Biochemist: The target is a toxin from the PVC group, possibly just one domain of it: MKKVFDWNNAKNKKLIKERHISFEAVVSLIESGNIIALVTGKGKYAHQKQFIVELNRYIYVIPFVEDEKKIFLKTIIPSRRLTKKFLSGGTGHEKI

The starting binder is a nanobody, with both chains numbered sequentially: QVQLQESGGGLVQAGGSLRLSCAASGRTSSLYAMGWFRQAPGKEREFVTAIDFGIGTINYADSVKGRFTISRDNAKNTAYLQMNSLKPEDTAVYYCAGRTIVPADDYERGRYWGQGTQVTVSS

Structure prediction before any mutation:
Amino acid sequence: MKKVFDWNNAKNKKLIKERHISFEAVVSLIESGNIIALVTGKGKYAHQKQFIVELNRYIYVIPFVEDEKKIFLKTIIPSRRLTKKFLSGGTGHEKI
Amino acid sequence: QVQLQESGGGLVQAGGSLRLSCAASGRTSSLYAMGWFRQAPGKEREFVTAIDFGIGTINYADSVKGRFTISRDNAKNTAYLQMNSLKPEDTAVYYCAGRTIVPADDYERGRYWGQGTQVTVSS
């Protein structure tokens, strides 16, 4: 069963204004199967799942929570560290 | 931690069908994706297909779209690859792969491989 994506609309507006990226753009990548990884967070985020995606040759981390029917996206975090980790080794990444 | 075991390989004539299975065992509660790669002699291992259990997406390599179908049985932690309309160029060792959820810094440690099963397609 396919889950529905949701997010806070005010957060989305702030992300668009400040980081030039939207939850809609991220969801498009996720729904087309263009994710790099599903990971756990660190520190205060250790109990949350995170999507790792590539957009415009840069890596973003998207923490989320979910239930049976919904995935709620919390924010979109650009990551220089993960950009080096996942993109520095060649022409692409494996889908699994 | 996680063990993957393929089965179902064999010899088949071109145009025929085979169904591969991959059973996962061990610490499978964090397993979030399974898929298949293949390697023909003298070639690099190439992606065939994968299924993500969380978001439910499936990806296929262009060379197998429309001929191969991946599925899984959640209760048995088993993925299946139905291969139809087989061609001699599909001849390869087929490897099951799996991913468990880990922190990003440990990403390579979250990937597991089976031992492989030979598929040979004769003309």

All structures and binding outcomes here are computed, not measured.

Tighter or looser binding after p.Val102Asn?

Structural biologist: Much looser, by prediction. Val102, in the binder's CDR3, makes a backbone hydrogen bond with the target's Thr40, and with asparagine the complex cannot be modelled reliably. Asparagine could make that bond too, so perhaps valine matters for holding the backbone extended.

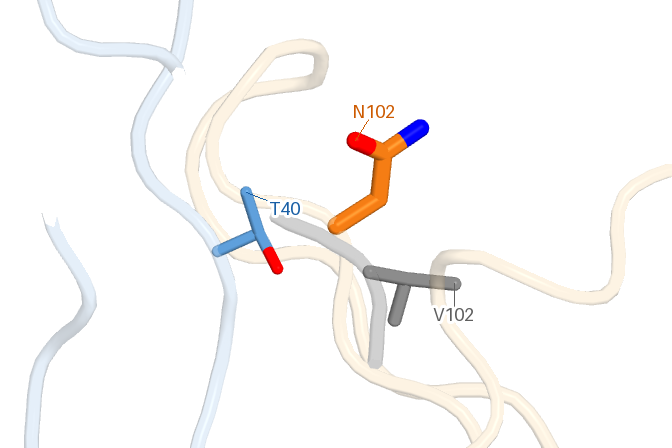
The p.Val102Asn site near the target's Thr40, with the old side chain gray, the new one orange and target residues blue. Here and below, any dashes link polar atoms that lie close in one sampled model; the text goes by what most predictions agree on, which may be fewer bonds.

Biochemist: What would you expect p.Tyr32Glu to do to binding, if anything?

Structural biologist: Probably weaken it greatly. In CDR1, Tyr32 rests against the target's Leu38 and hydrogen-bonds to its backbone. The variant has no dependable placement, plausibly because a carboxylate is a poor cover for leucine.

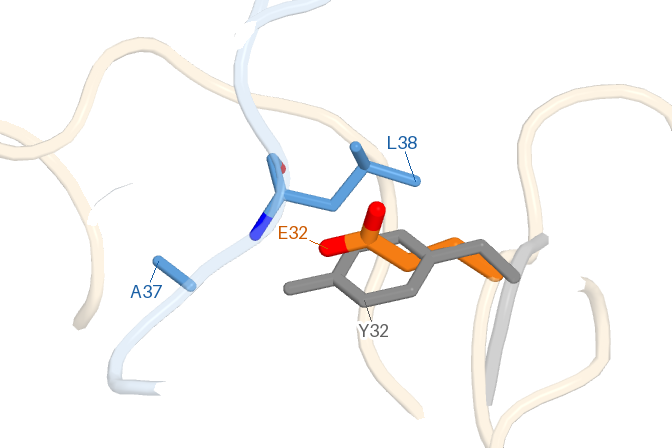
The p.Tyr32Glu variant laid onto the earlier pose, near the target's Ala37 and Leu38.

Biochemist: In which direction does p.Ala104Ile push binding?

Structural biologist: Nowhere much, as modelled. Isoleucine keeps this CDR3 position's contacts with the target's Val39 and Leu82 and also reaches Phe86. There seems to be room for the bulk but little reward, so alanine stays.

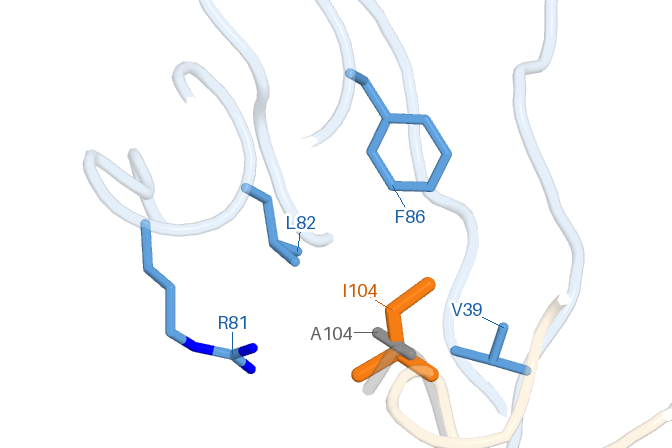
The p.Ala104Ile site with the target's Val39, Arg81, Leu82 and Phe86.

Biochemist: What would you expect from p.Arg99Lys, p.Ile101Glu, p.Ala104Glu and p.Glu108Arg together?

Structural biologist: Expect much weaker binding, with no trustworthy arrangement of the chains. In the starting CDR3, Arg99 touches the target's Ile96, Ile101 lies along Leu38 to Thr40 and Lys49, and Glu108 has no steady partner. Putting a charge at 104, beside the target's Val39 and Leu82, may be costly, but no mutation is isolated.

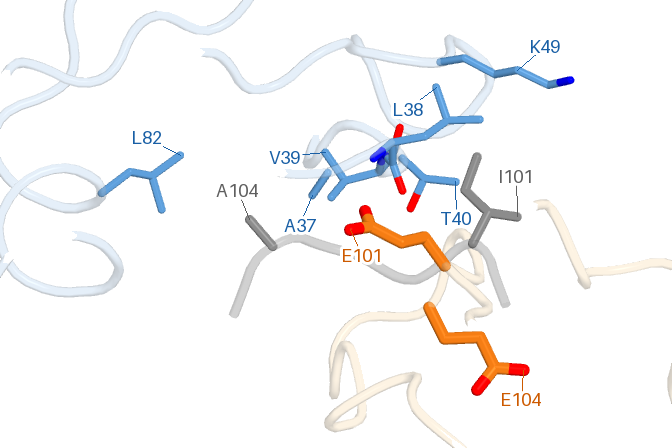
The p.Ile101Glu and p.Ala104Glu sites laid onto the earlier pose, near the target's Leu38, Val39, Lys49 and Leu82.

Biochemist: Tighter or looser after p.Gly54Leu?

Structural biologist: Much tighter, the prediction says. Gly54 in CDR2 has no lasting contact. Leucine nestles against the target's Leu38, Phe64 and Glu66, while its backbone hydrogen-bonds to Lys3. It probably fills a largely hydrophobic space that glycine leaves empty. This becomes the running best.

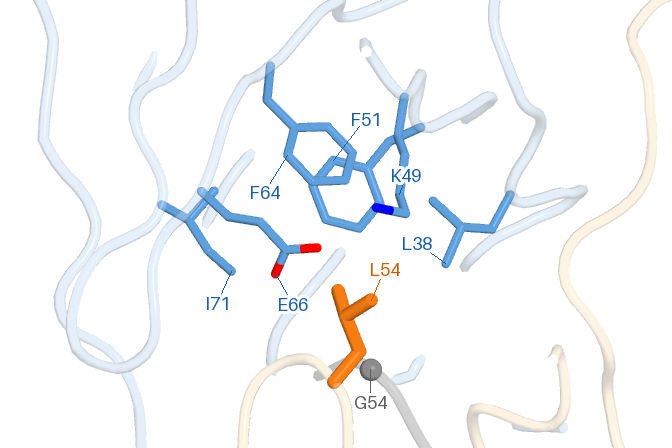
The p.Gly54Leu site among the target's Leu38, Phe51, Phe64 and Glu66.

Biochemist: What might p.Leu54Asp do to that design?

Structural biologist: Probably weaken binding sharply. The binder shifts, and Asp54 ends up against the target's Phe72, salt-bridged to Lys74. Leucine's contacts disappear, as does the binder's Ile55 contact with the target's Phe5. Apparently the original patch does not welcome a small, charged side chain.

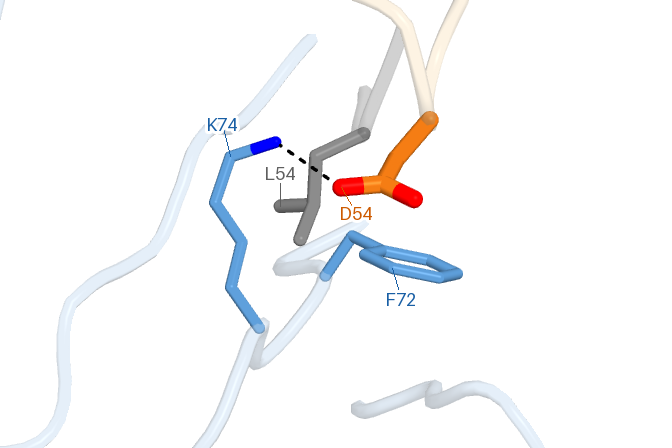
The p.Leu54Asp site, with the old binder laid onto the new pose, near the target's Phe72 and Lys74.

Biochemist: Which way does p.Leu54Val push binding?

Structural biologist: Downward in the prediction, though less steeply. Valine still meets the target's Leu38 and Phe64 but loses Glu66 and the hydrogen bond to Lys3. Being hydrophobic seems insufficient without leucine's reach or shape, so leucine stays.

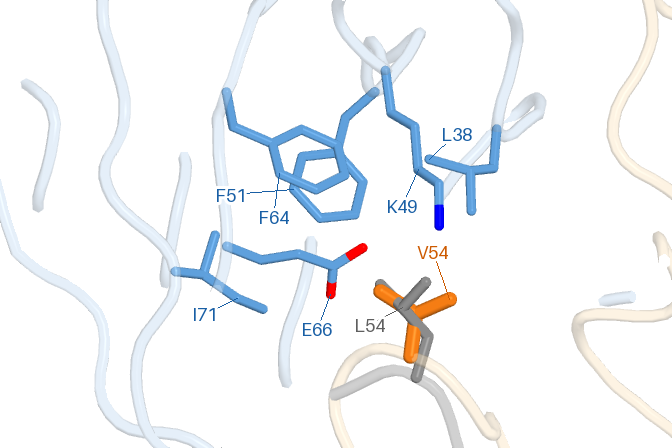
The p.Leu54Val site with the target's Leu38, Phe51, Phe64 and Glu66.

Biochemist: What would you expect from combining p.Ile55Val, p.Arg99Lys, p.Ile101Glu and p.Glu108Arg?

Structural biologist: Expect stronger binding, making this the running best. Val55 and Lys99 preserve their predecessors' contacts. Glu101 gives up the target's Val39 but hydrogen-bonds to Thr40 and forms a salt bridge with Lys49. Arg108 loses glutamate's salt bridge to Lys85 and only grazes Ala37 and Phe86. Nearby, the binder's Tyr107 gains a hydrogen bond to Gln50 and its Arg109 engages Phe86, although its Asp105 lets go of Arg81.

The charge pairing at 101 may help, but the credit belongs to the set. The same mutations at 99, 101 and 108 fared badly alongside Glu104, Gly54 and Ile55, so context evidently matters.

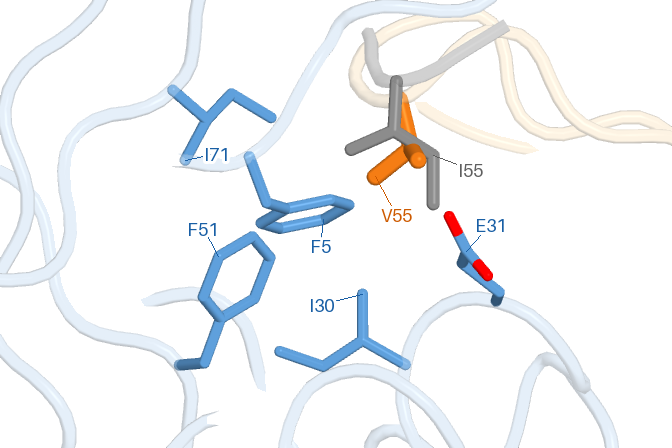
The p.Ile55Val site with the target's Phe5, Ile30, Glu31, Phe51 and Ile71.

Biochemist: Tighter or looser after p.Tyr32Phe?

Structural biologist: Neither, really, by prediction. Phenylalanine still covers the target's Leu38 and adds Ile35. Given the glutamate result, the ring seems to matter more than the hydroxyl. The running best keeps tyrosine.

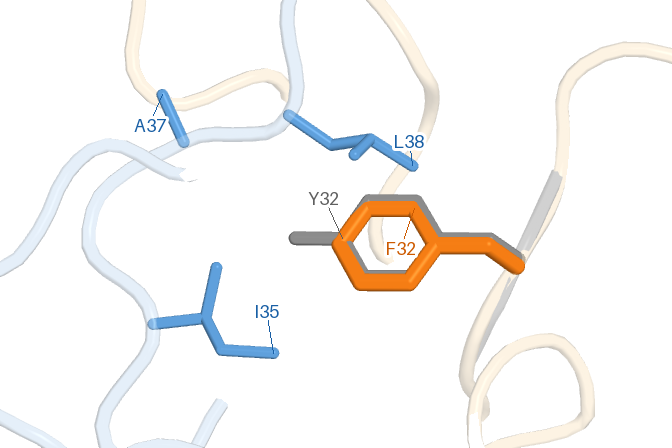
The p.Tyr32Phe site with the target's Ile35, Ala37 and Leu38.

Biochemist: What would p.Val55Phe, p.Gly56Tyr, p.Pro103Ser and p.Arg109Ile do together?

Structural biologist: Probably weaken binding. Phe55 reaches the target's Ile71 but loses the backbone hydrogen bond with Lys3, and the neighboring Leu54 comes off Phe51. Tyr56 leans on the target's Met1 and Lys2, while position 103 stays peripheral. Ile109 retains Phe86 but loses Ile36 and arginine's hydrogen bonds to the Phe86 and Thr91 backbones. Either crowding in CDR2 or those lost bonds could be responsible.

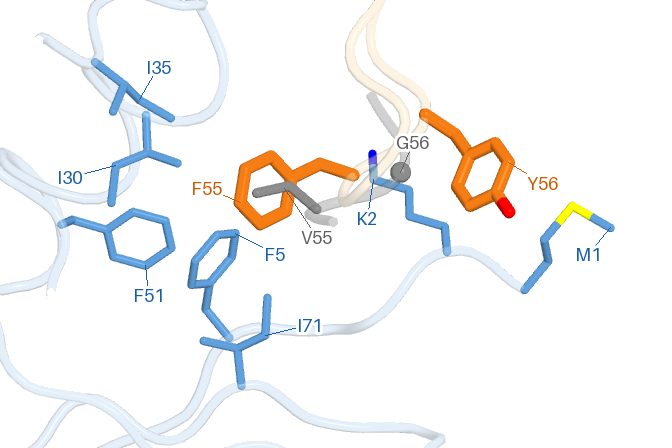
The p.Val55Phe and p.Gly56Tyr sites near the target's Met1, Lys2, Phe5, Ile30, Phe51 and Ile71.

Biochemist: In which direction does p.Asp52Glu push binding?

Structural biologist: Downward, as computed. Both acids merely brush the target's Ile35, so direct contacts don't explain it. Further along CDR2, Leu54 loses the target's Leu38, and Val55 loses Lys3 and Ile30. The longer side chain may disturb the loop, despite some gains elsewhere.

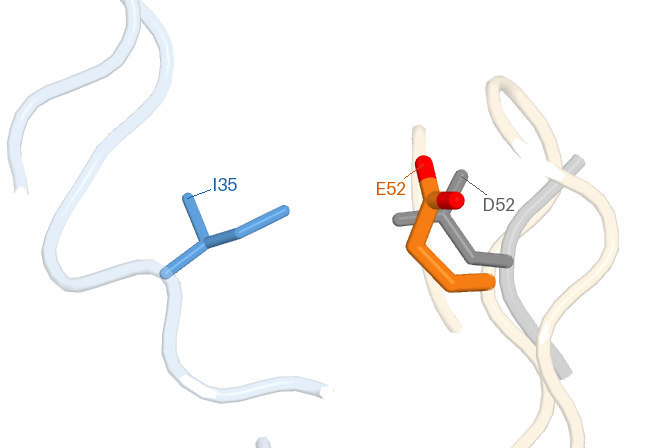
The p.Asp52Glu site beside the target's Ile35.

Biochemist: What would you expect from p.Tyr32Gly, p.Gly98Asn, p.Thr100Pro and p.Tyr107Phe?

Structural biologist: Expect far weaker binding; no convincing complex emerges. Glycine removes the ring over the target's Leu38, and phenylalanine lacks the hydroxyl that Tyr107 can offer Gln50. Positions 98 and 100 have little contact, but asparagine and proline could reshape CDR3. Their separate effects are unknown.

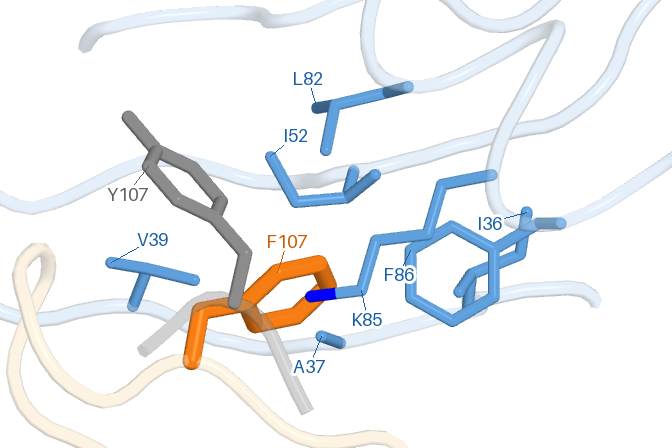
The p.Tyr107Phe site near the target's Val39, Ile52, Leu82, Lys85 and Phe86.

Biochemist: Tighter or looser with p.Leu54Ser, p.Val55Ile, p.Lys99Arg and p.Glu101Ile?

Structural biologist: Predicted to be much looser. Ser54 only skims the target, where leucine sits against Leu38 and Phe51. The other mutations restore starting residues, and Ile101 gives up the hydrogen bond to the target's Thr40 and the salt bridge with Lys49. Losing leucine fits the earlier results at 54, though the reversions may contribute.

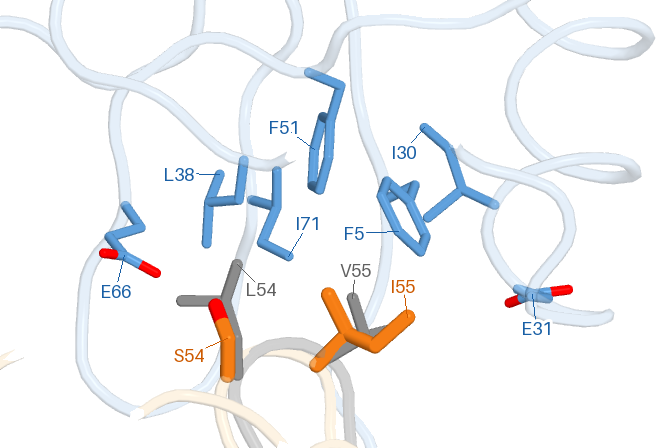
The p.Val55Ile and p.Leu54Ser sites with the target's Phe5, Ile30, Leu38, Phe51 and Glu66.

Biochemist: What would you expect p.Arg111Ile to do?

Structural biologist: Probably next to nothing. This CDR3 position loses its salt bridge with the target's Glu94 and its hydrogen bond to the Ile96 backbone, while the binder's Asp105 and Tyr107 pick up contacts. Those gains may compensate, or bonds to the target's tail may be worth little. Arginine stays.

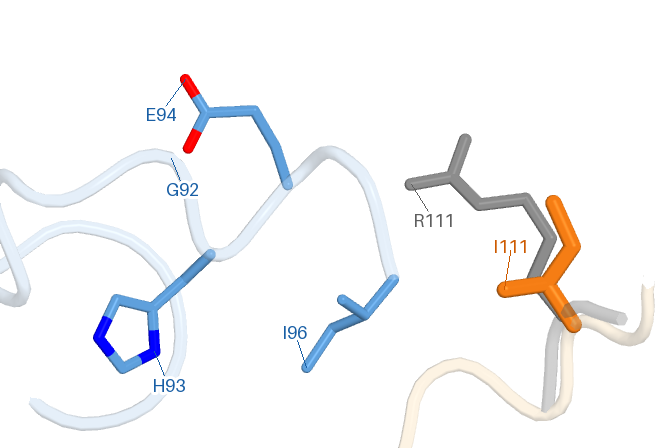
The p.Arg111Ile site near the target's Gly92, His93, Glu94 and Ile96.

Biochemist: Which way do p.Tyr32His, p.Ala33Arg, p.Thr57Ser and p.Asn59Lys push binding?

Structural biologist: Steeply downward, in the model. His32 keeps the target's Leu38, Arg33 and Ser57 gain hydrogen bonds to the target's backbone, and Lys59 trades Glu31 and Ser32 for Asn34. Meanwhile, the binder's Phe47 loses Ile96, its Lys99 loses Ile35, and its Arg111 loses Glu94. Arginine may crowd the space around the target's Ile96, but that is only one candidate.

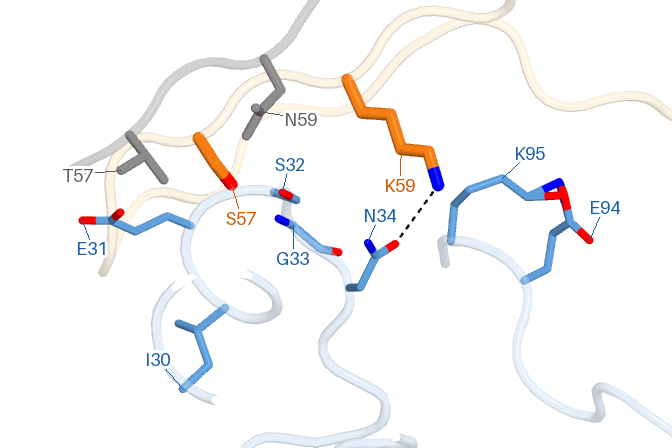
The p.Asn59Lys and p.Thr57Ser sites near the target's Glu31, Ser32, Gly33 and Asn34.

Biochemist: What would you expect from p.Leu54Ile, p.Gly98Tyr, p.Asp105Tyr and p.Tyr107Ser?

Structural biologist: Expect much weaker binding. Ile54 keeps the target's Phe51 but loses Leu38, and the adjacent Val55 loses Lys3, Ile30 and Phe51. Tyr98 adds no real contact, and Tyr105 replaces a salt bridge to Lys42 with simple touching. Ser107 retains only Lys85, abandoning Val39, Gln50, Ile52 and Leu82. Both loops give up contacts, so the cause may be shared.

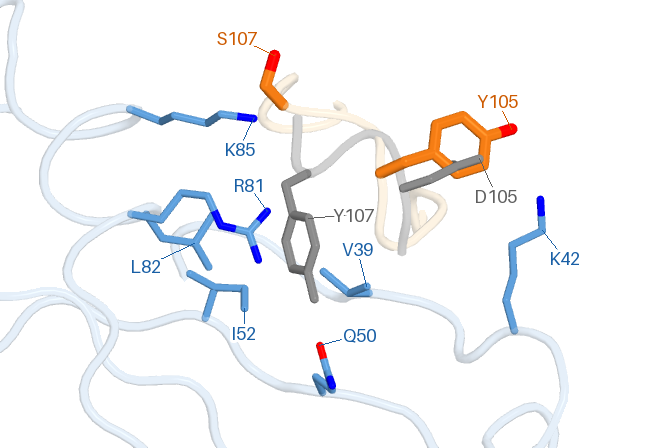
The p.Tyr107Ser and p.Asp105Tyr sites with the target's Val39, Lys42, Gln50, Ile52, Leu82 and Lys85.

Biochemist: Tighter or looser after p.Asp106Ser?

Structural biologist: Neither, as predicted. Both side chains at this CDR3 position hardly reach the target's Lys85, so the charge seems dispensable. The running best is unchanged.

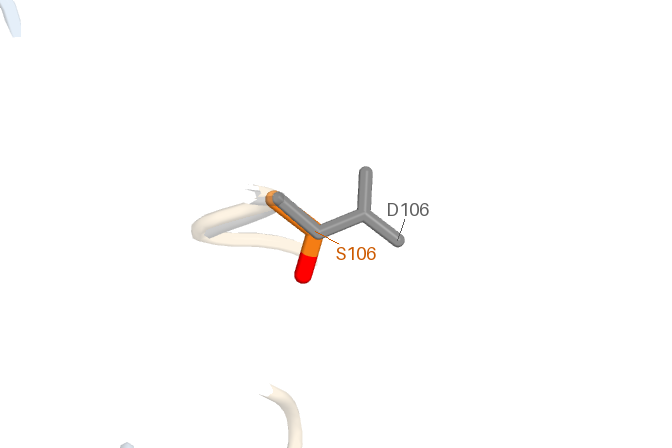
The p.Asp106Ser site, with no target residue close enough to be drawn.

Biochemist: Which design comes out best overall?

Structural biologist: The one carrying p.Gly54Leu, p.Ile55Val, p.Arg99Lys, p.Ile101Glu and p.Glu108Arg. It has a confidently modelled interface and is predicted to bind far better than the start.

Its sequence is: QVQLQESGGGLVQAGGSLRLSCAASGRTSSLYAMGWFRQAPGKEREFVTAIDFLVGTINYADSVKGRFTISRDNAKNTAYLQMNSLKPEDTAVYYCAGKTEVPADDYRRGRYWGQGTQVTVSS

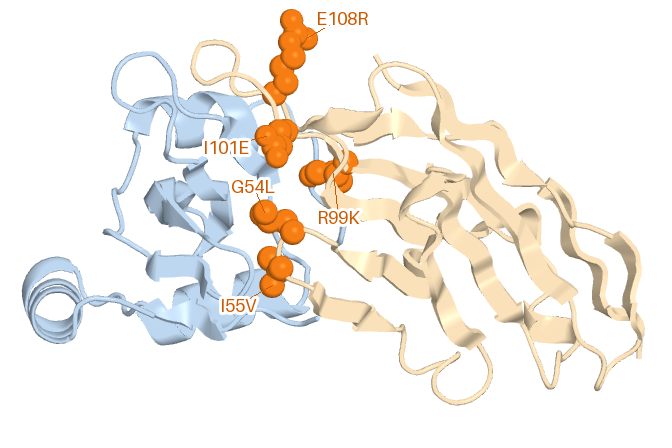
The whole final complex, with the target pale blue, the binder pale orange and side chains that differ from the start as orange spheres.

Biochemist: What does this target want from a binder?

Structural biologist: The predictions most clearly favor leucine at binder position 54, against the target's Leu38 and Phe51. They also favor an aromatic ring at 32 over Leu38, valine rather than asparagine at 102, where the backbone pairs with the target's strand, and aspartate rather than glutamate at 52.

Support for the rest comes from combined mutations and modelled contacts. That evidence favors a compact hydrophobic residue at 55 beside the target's Phe5 and Ile30, Lys99 bonding to the target's backbone, and acids at 101 and 105 facing Lys49 and Lys42. It also favors Tyr107 against Val39, Ile52 and Leu82, Arg109 by Phe86, and a small residue at 33 beside Ile96. Positions 104, 106 and 111 each tolerate the substitution tried there alone.

The predictions argue against acids at 32 or 54, against shortening 54, and more tentatively against charge at 104 or bulk at 55 and 56. They give little reason to chase extra contacts at the expense of how CDR2 and CDR3 sit on the target.